# Mutating a minibinder against a carboxypeptidase regulatory-like domain

Target, a carboxypeptidase regulatory-like domain-containing protein from Planctomycetia: MSGRDMNVRMLKWQLNRLGLLLVLPGLVLLPGCADEAWQADTYPAHGTITVNGEPPEGAVVELVASGRSQPDVRNSRPWALVEADGTFALSTYEIGDGAPAGEYDVLIRWPPDASKPSFADRLSGAYSTAEKSPWTFTVKQEENTLPAIEITGAKVQSEERARPPRQAPPGPAVGN

Starting binder, 77 residues: MFEEIIEKLKGMSPADREKFKETLQEKMRKRLGKKADKFFEKAKEELEEYGGGSSEDDEFFYRFFIFMLMQLEKDNQ

Here is the predicted structure of the unmutated complex.
Amino acid sequence: MSGRDMNVRMLKWQLNRLGLLLVLPGLVLLPGCADEAWQADTYPAHGTITVNGEPPEGAVVELVASGRSQPDVRNSRPWALVEADGTFALSTYEIGDGAPAGEYDVLIRWPPDASKPSFADRLSGAYSTAEKSPWTFTVKQEENTLPAIEITGAKVQSEERARPPRQAPPGPAVGN
Amino acid sequence: MFEEIIEKLKGMSPADREKFKETLQEKMRKRLGKKADKFFEKAKEELEEYGGGSSEDDEFFYRFFIFMLMQLEKDNQ
């Protein structure tokens, strides 16, 4: 089974005590659509990726609105982790919901350990910004399959080399 | 909601952001035990050592962090 047992919505979301409190259970007020005024309808979007012929397990695929496209009012960034078999499925507002219709640049970063957030990129930032991305994709109001992404001839860094240079701590005279 | 959390974090002062992270860690500890503490400790170390280099990389890091928490919570059901 895929690791995505998403029932359409992330009802177990209880991430802070700030605002209102618990949006817990039975209080998902949505009548079966994502009805927040700022959210757009989403559509399934899936794909596959290989790097030098191998699945880049744990890579991140991120969609960023292309050009003047505005798929939702906040320019949300649909997001996916690449599975061991090289497949991925986009999430935007909740795990597994797909992406708003619109045009996107496709960004890829490959952290060495998918179980932890990291600044490391085994692809050395080659596809980490819209300016560097060679791929665009239009999400339509239907089920979407991205063209297979096949990165060849890539210099894939070991975990130790994937890290960016250390940053100096903010100095008192510089940071503020 | 994933994007709502990101927007809130972007609008917080550093002190409020730290308090938010502490509160979130406490909630996740109740669900994941020591794994939550390890996850937050590693994220803190990474951010202290490599953060601040660019706002794009920092935003990516926070999105990654929140997405991983949502995934961990989902998997723990």

The site combines a strand surface (target V60, W79, L81, R109), covered by binder helix 4, with loops that meet helices 1, 3 and 4, notably target S115–F119 and R163–Q167. All structures and binding effects here are computed, not measured.

Each variant mutates the incumbent, the best design so far, and is discarded unless it outperforms it.

## M1→S + F60→Y + M68→K

Is binding preserved in the M1→S + F60→Y + M68→K variant? It is predicted to be preserved and improved. On helix 4, K68 keeps methionine's contact with target S115 and adds a hydrogen bond to the target's A114 backbone. Y60 retains the aromatic packing against target V60, W79 and R109, while S1 only grazes the surface. The new bond may help, but the pose also shifts, and no mutation is isolated. This becomes the incumbent.

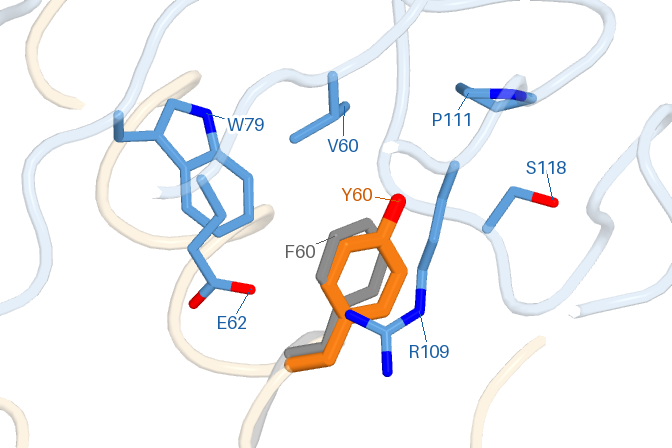
F60→Y near target V60, W79 and R109, with the old side chain gray, the new one orange and the target blue. These views use one predicted model apiece and draw its polar contacts as dashes; the discussion ignores those that don't recur across predictions.

## E4→V + E49→W + R63→E

Is E4→V + E49→W + R63→E enhancing, neutral or detrimental? Strongly detrimental in the prediction, which finds no reliable bound arrangement. In the incumbent, E4 hydrogen-bonds to target W38, E49 forms a salt bridge with target R166, and R63 lies against target R77 and W79. Any of these changes could be responsible.

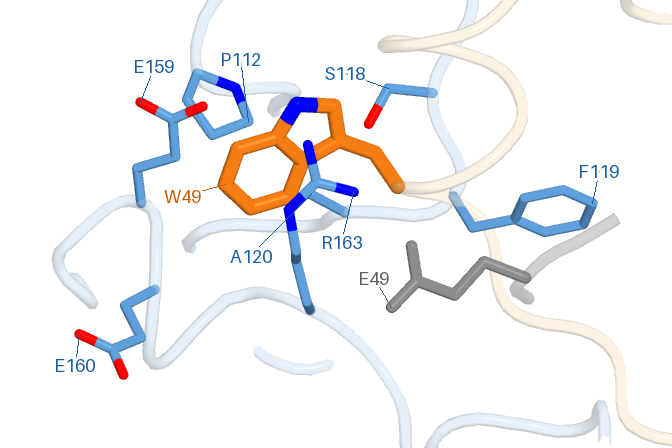
E49→W overlaid on the earlier pose, near target S118, F119 and R163.

## G51→L + Y60→D + F67→L

How would you characterise the impact of G51→L + Y60→D + F67→L on the bound state? It is predicted to be severely destabilised, with no convincing placement. Loop residue G51 has little contact to lose, but both helix 4 rings rest on target W79. Removing them, and putting a charge beside target V60, plausibly undermines this hydrophobic patch.

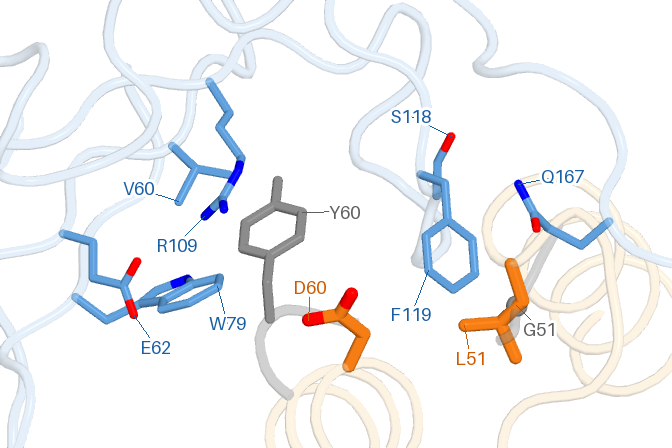
Y60→D and G51→L overlaid on the earlier pose, near target V60, W79, R109 and F119.

## E46→A + E48→P + D58→E + R63→S

What does E46→A + E48→P + D58→E + R63→S do to binding? It greatly impairs predicted binding, leaving the pose uncertain. Alanine cannot reproduce E46's hydrogen bonds to target S118 and the F119 backbone, or its salt bridge with target R163. Binder positions 48 and 58 are peripheral, but proline may distort helix 3, and serine lacks R63's reach.

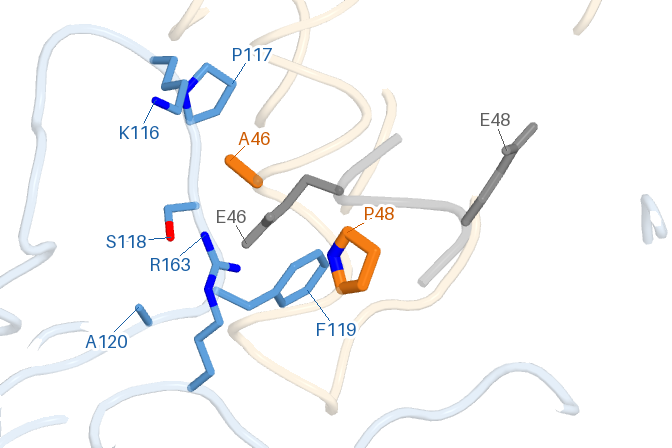
E46→A and E48→P overlaid on the earlier pose, near target S118, F119 and R163.

## E7→Y + A43→E + G51→Y + Q71→A

Does binding survive E7→Y + A43→E + G51→Y + Q71→A? It is predicted to be sharply reduced. All four positions start with only glancing contacts. In a different pose, Y7 meets target V60, W79 and E62, Y51 meets target P170, and E43 and A71 make no lasting contact. Y7 occupies the patch previously held by helix 4, so its gains probably come at the old interface's expense.

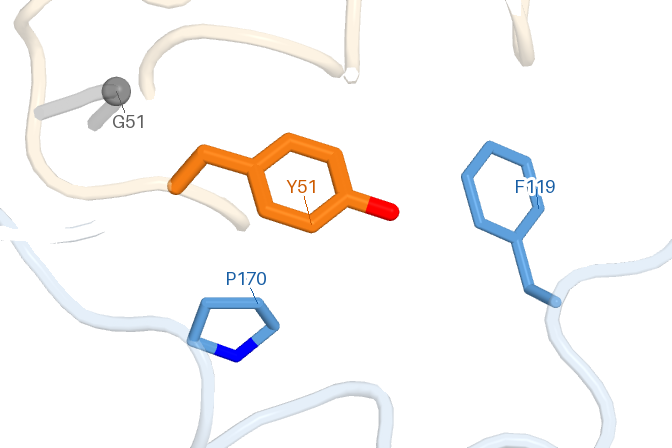
G51→Y near target F119 and P170, with the old binder overlaid on the new pose.

## S1→L + E49→F + F67→Y

How would you classify the effect of S1→L + E49→F + F67→Y on affinity? The computed effect is highly detrimental, and no dependable pose emerges. S1 is marginal, but F49 forfeits the charge pairing with target R166. Y67 adds a hydroxyl where phenylalanine fits against target W79, L81 and I95, possibly crowding that spot.

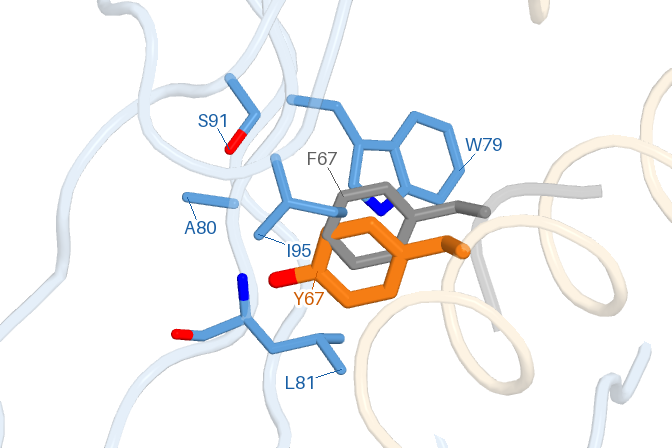
F67→Y overlaid on the earlier pose, near target W79, L81 and I95.

## F2→Y + Y60→F + K68→Y

What happens to the bound state with F2→Y + Y60→F + K68→Y? It is greatly destabilised in the model. F2 lies along target T92–I95, whereas Y2 only brushes the target. Y68 still touches target S115 but loses the bond to the A114 backbone. F60 keeps the same partners, so positions 2 and 68 are the likelier causes.

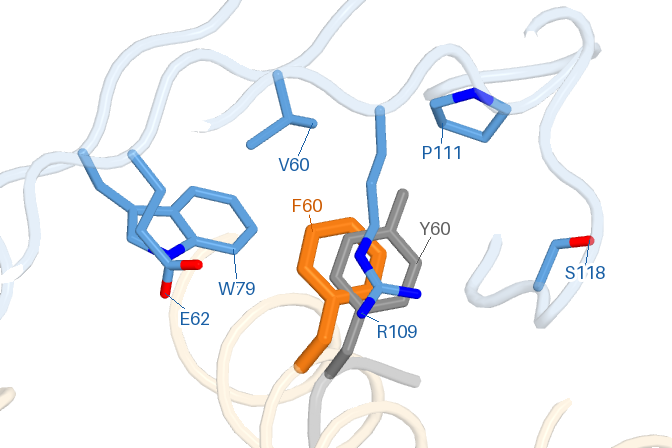
Y60→F near target V60, W79 and R109.

## F39→L + L47→Q + F61→Y

How does F39→L + L47→Q + F61→Y affect binding? Predicted binding is badly impaired, with no trustworthy pose. The original residues form a nonpolar cradle: F39 against target P117, L47 against target F119, and F61 against both. Shrinking one and adding polar groups to the others probably spoils that fit.

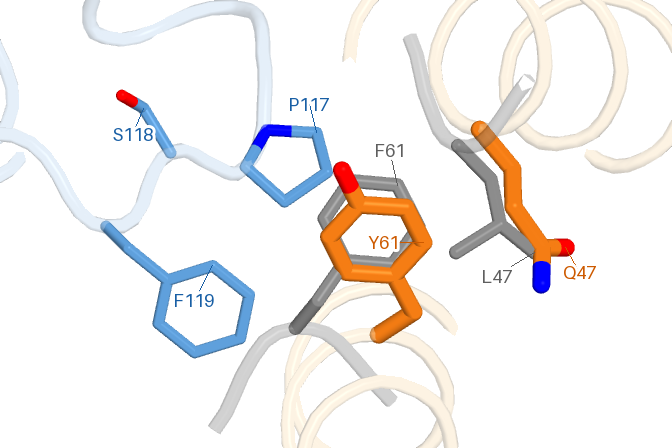
F61→Y and L47→Q near target P117, S118 and F119.

## F2→I + F67→H

Is binding preserved in the F2→I + F67→H variant? Yes, and the prediction improves. I2 touches fewer residues than phenylalanine but forms a backbone-to-backbone hydrogen bond with target Y93. H67 stays on target W79 and trades L81 and I95 for S91, a plausible partner for a small polar ring. Binder E56 and R63 also gain salt bridges with target R77 and E62, respectively. The pair enters the incumbent, their contributions unresolved.

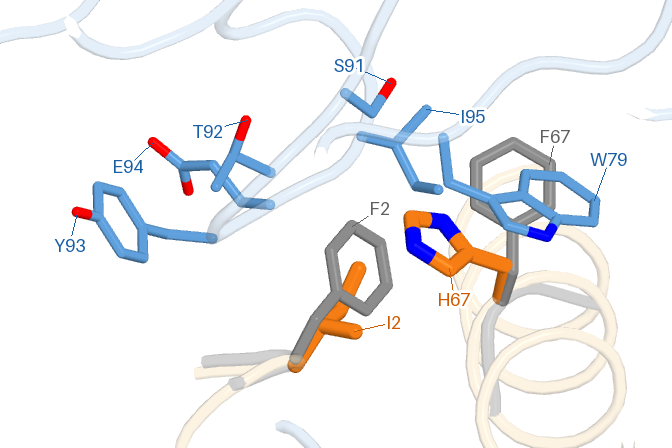
F2→I and F67→H near target W79, S91 and Y93, with the old binder overlaid on the new pose.

## F39→Y + Y62→F

Does F39→Y + Y62→F count as enhancing, neutral or detrimental? It is predicted to be strongly detrimental. Residue 39, on helix 3, moves from target P117 to S115, while binder position 62 has no persistent target contact in either form. The pose shifts, breaking binder E49's backbone bond to target Q167 and binder E56's salt bridge. The added hydroxyl may suit the proline surface poorly.

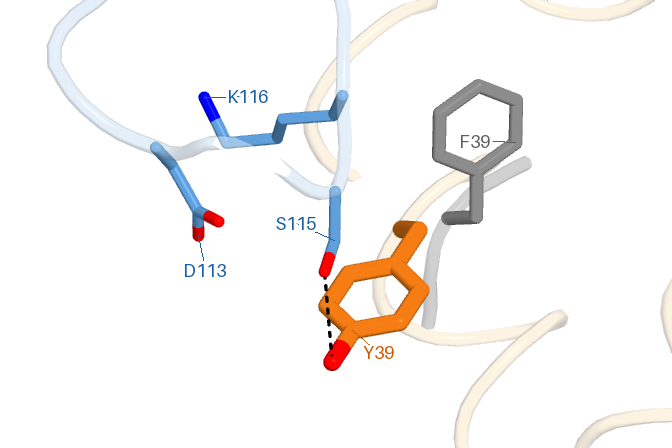
F39→Y near target D113, S115 and K116, with the old binder overlaid on the new pose.

## E7→A + F20→Y + Y50→N + K68→P

How would you describe the bound state after E7→A + F20→Y + Y50→N + K68→P? It is heavily destabilised in the calculation, and cannot be placed reliably. E7 and F20 offer little direct contact. Y50, however, spans target F119 and R163–R166, which asparagine is probably too small to cover. P68 removes lysine's hydrogen bond and may kink helix 4.

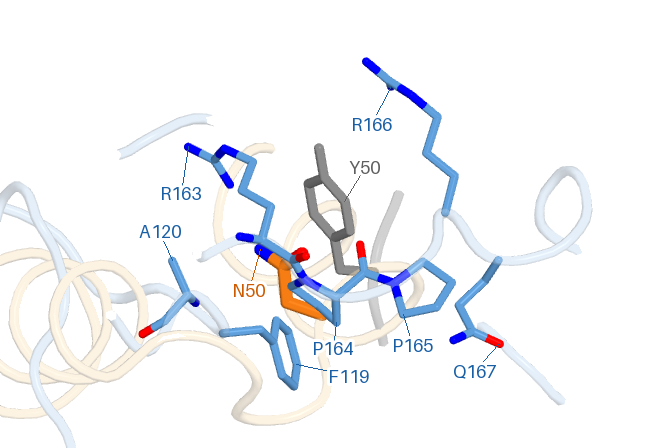
Y50→N overlaid on the earlier pose, near target F119 and R163–R166.

## I2→F + F64→Y

What does I2→F + F64→Y do to binding? It is predicted to impair it substantially. F2 keeps the backbone bond to target Y93 and adds contact with I95. Y64 retains most of its hydrophobic neighbours, losing target A114 but hydrogen-bonding to the target's K116 backbone. Meanwhile binder R63 loses target E62 and W79, and binder F65 loses target P117. Accommodating the hydroxyl may disturb helix 4.

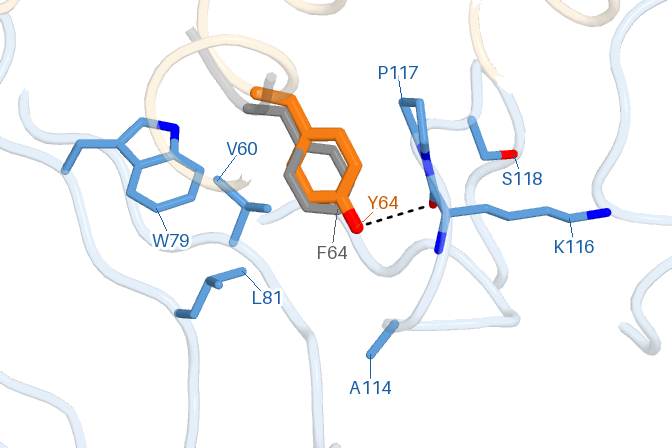
F64→Y near target V60, W79, A114, K116 and P117.

## E3→D + F20→R + D57→S + R63→T

Is binding retained with E3→D + F20→R + D57→S + R63→T? No, it is expected to fall steeply, and the pose is unresolved. Three contacting side chains shorten: E3 beside target S76, T92 and Y93, D57 beside target F119, and R63, which pairs with target E62. F20 has no stable target contact, though arginine there could upset the binder's fold.

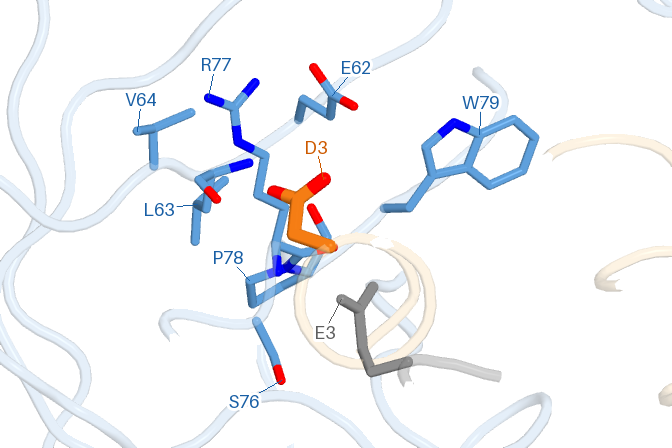
E3→D overlaid on the earlier pose, near target S76, R77 and W79.

## E4→G + R17→N + K27→V + F61→Y

Which class fits E4→G + R17→N + K27→V + F61→Y: enhancing, neutral or detrimental? Severely detrimental by prediction, with no credible pose. Only F61 has substantial contacts, with target P117–F119. This second setback involving Y61 suggests its hydroxyl is unwelcome, although the other three mutations could weaken helices 1 and 2.

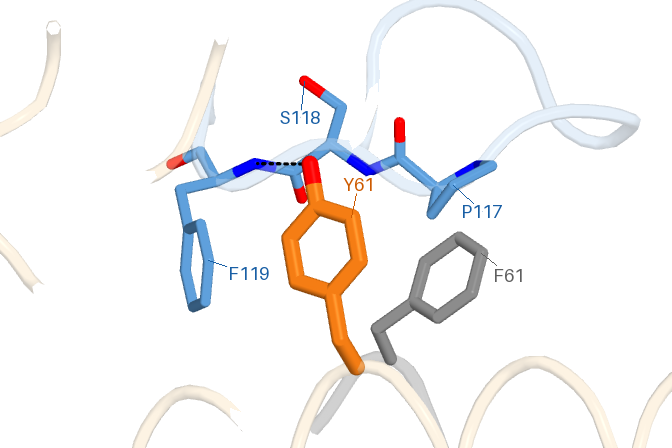
F61→Y near target P117, S118 and F119.

## S1→M + K38→E + E49→W + D58→R

How does S1→M + K38→E + E49→W + D58→R alter the bound state? It is predicted to be stabilised. M1 gains a backbone hydrogen bond with target Y93. W49 gives up the salt bridge but lies against target R166 and P169, surfaces suited to a broad ring, and keeps the backbone bond to target Q167. E38 and R58 make little or no contact. All four enter the incumbent. W49's earlier poor showing therefore probably reflects its companion mutations or background.

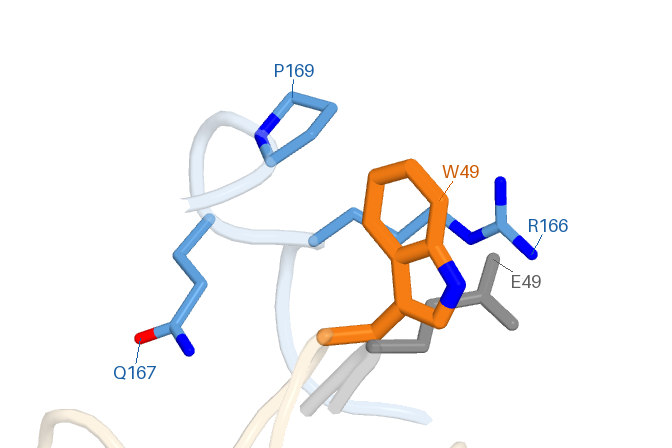
E49→W near target R166, Q167 and P169.

## L24→I + D57→S + R58→K

What does L24→I + D57→S + R58→K do to binding? It impairs predicted binding. S57 still touches target F119 but loses the salt bridge with target R109, and binder R63 loses its own with target E62. I24 and K58 only skim the target. New backbone bonds from binder G51 and G52 to target Q167 apparently fail to compensate.

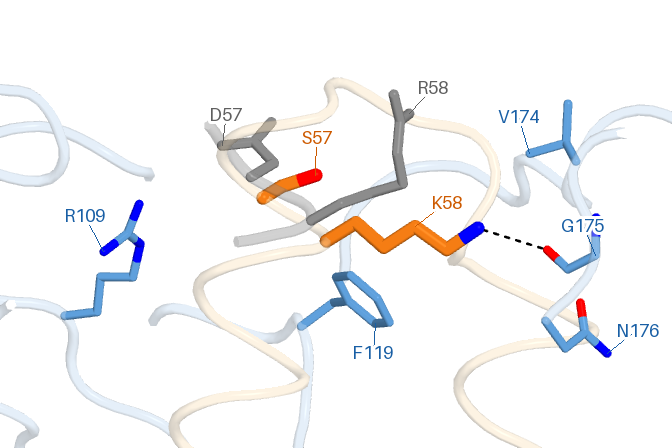
D57→S and R58→K near target R109, F119 and V174–N176.

## What the target asks of a binder

The best design carries F2→I + K38→E + E49→W + D58→R + F60→Y + F67→H + M68→K. Its modelled interface is confident, and its predicted binding is far better than the starting binder's.

Final sequence: MIEEIIEKLKGMSPADREKFKETLQEKMRKRLGKKADEFFEKAKEELEWYGGGSSEDREYFYRFFIHKLMQLEKDNQ

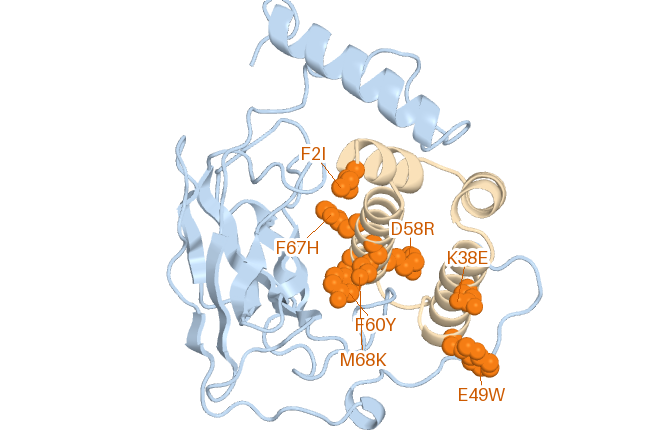
The final complex, with the target pale blue, the binder pale orange and side chains differing from the start as orange spheres.

Because mutations came in groups, individual preferences are inferences. The predictions favor aromatic coverage of two target patches: binder Y60, F64 and H67 over V60 and W79, and binder F39, Y50 and F61, helped by aliphatic L47, around P117–F119.

Around these, they favor acids at binder 46 and 57 for target R163 and R109, arginine at 63 for target E62, and lysine at 68 for the target's A114 backbone. At the edges, binder M1 and I2 bond to the backbone of target Y93, while W49 covers target R166 and P169.

The predictions argue against tyrosine in place of phenylalanine at binder 2, 39, 61, 64 and 67, though it is accepted at 60. They also discourage prolines within the contacting helices, small polar replacements at 50 and 60, and shortening the charged residues at 46, 57 and 63.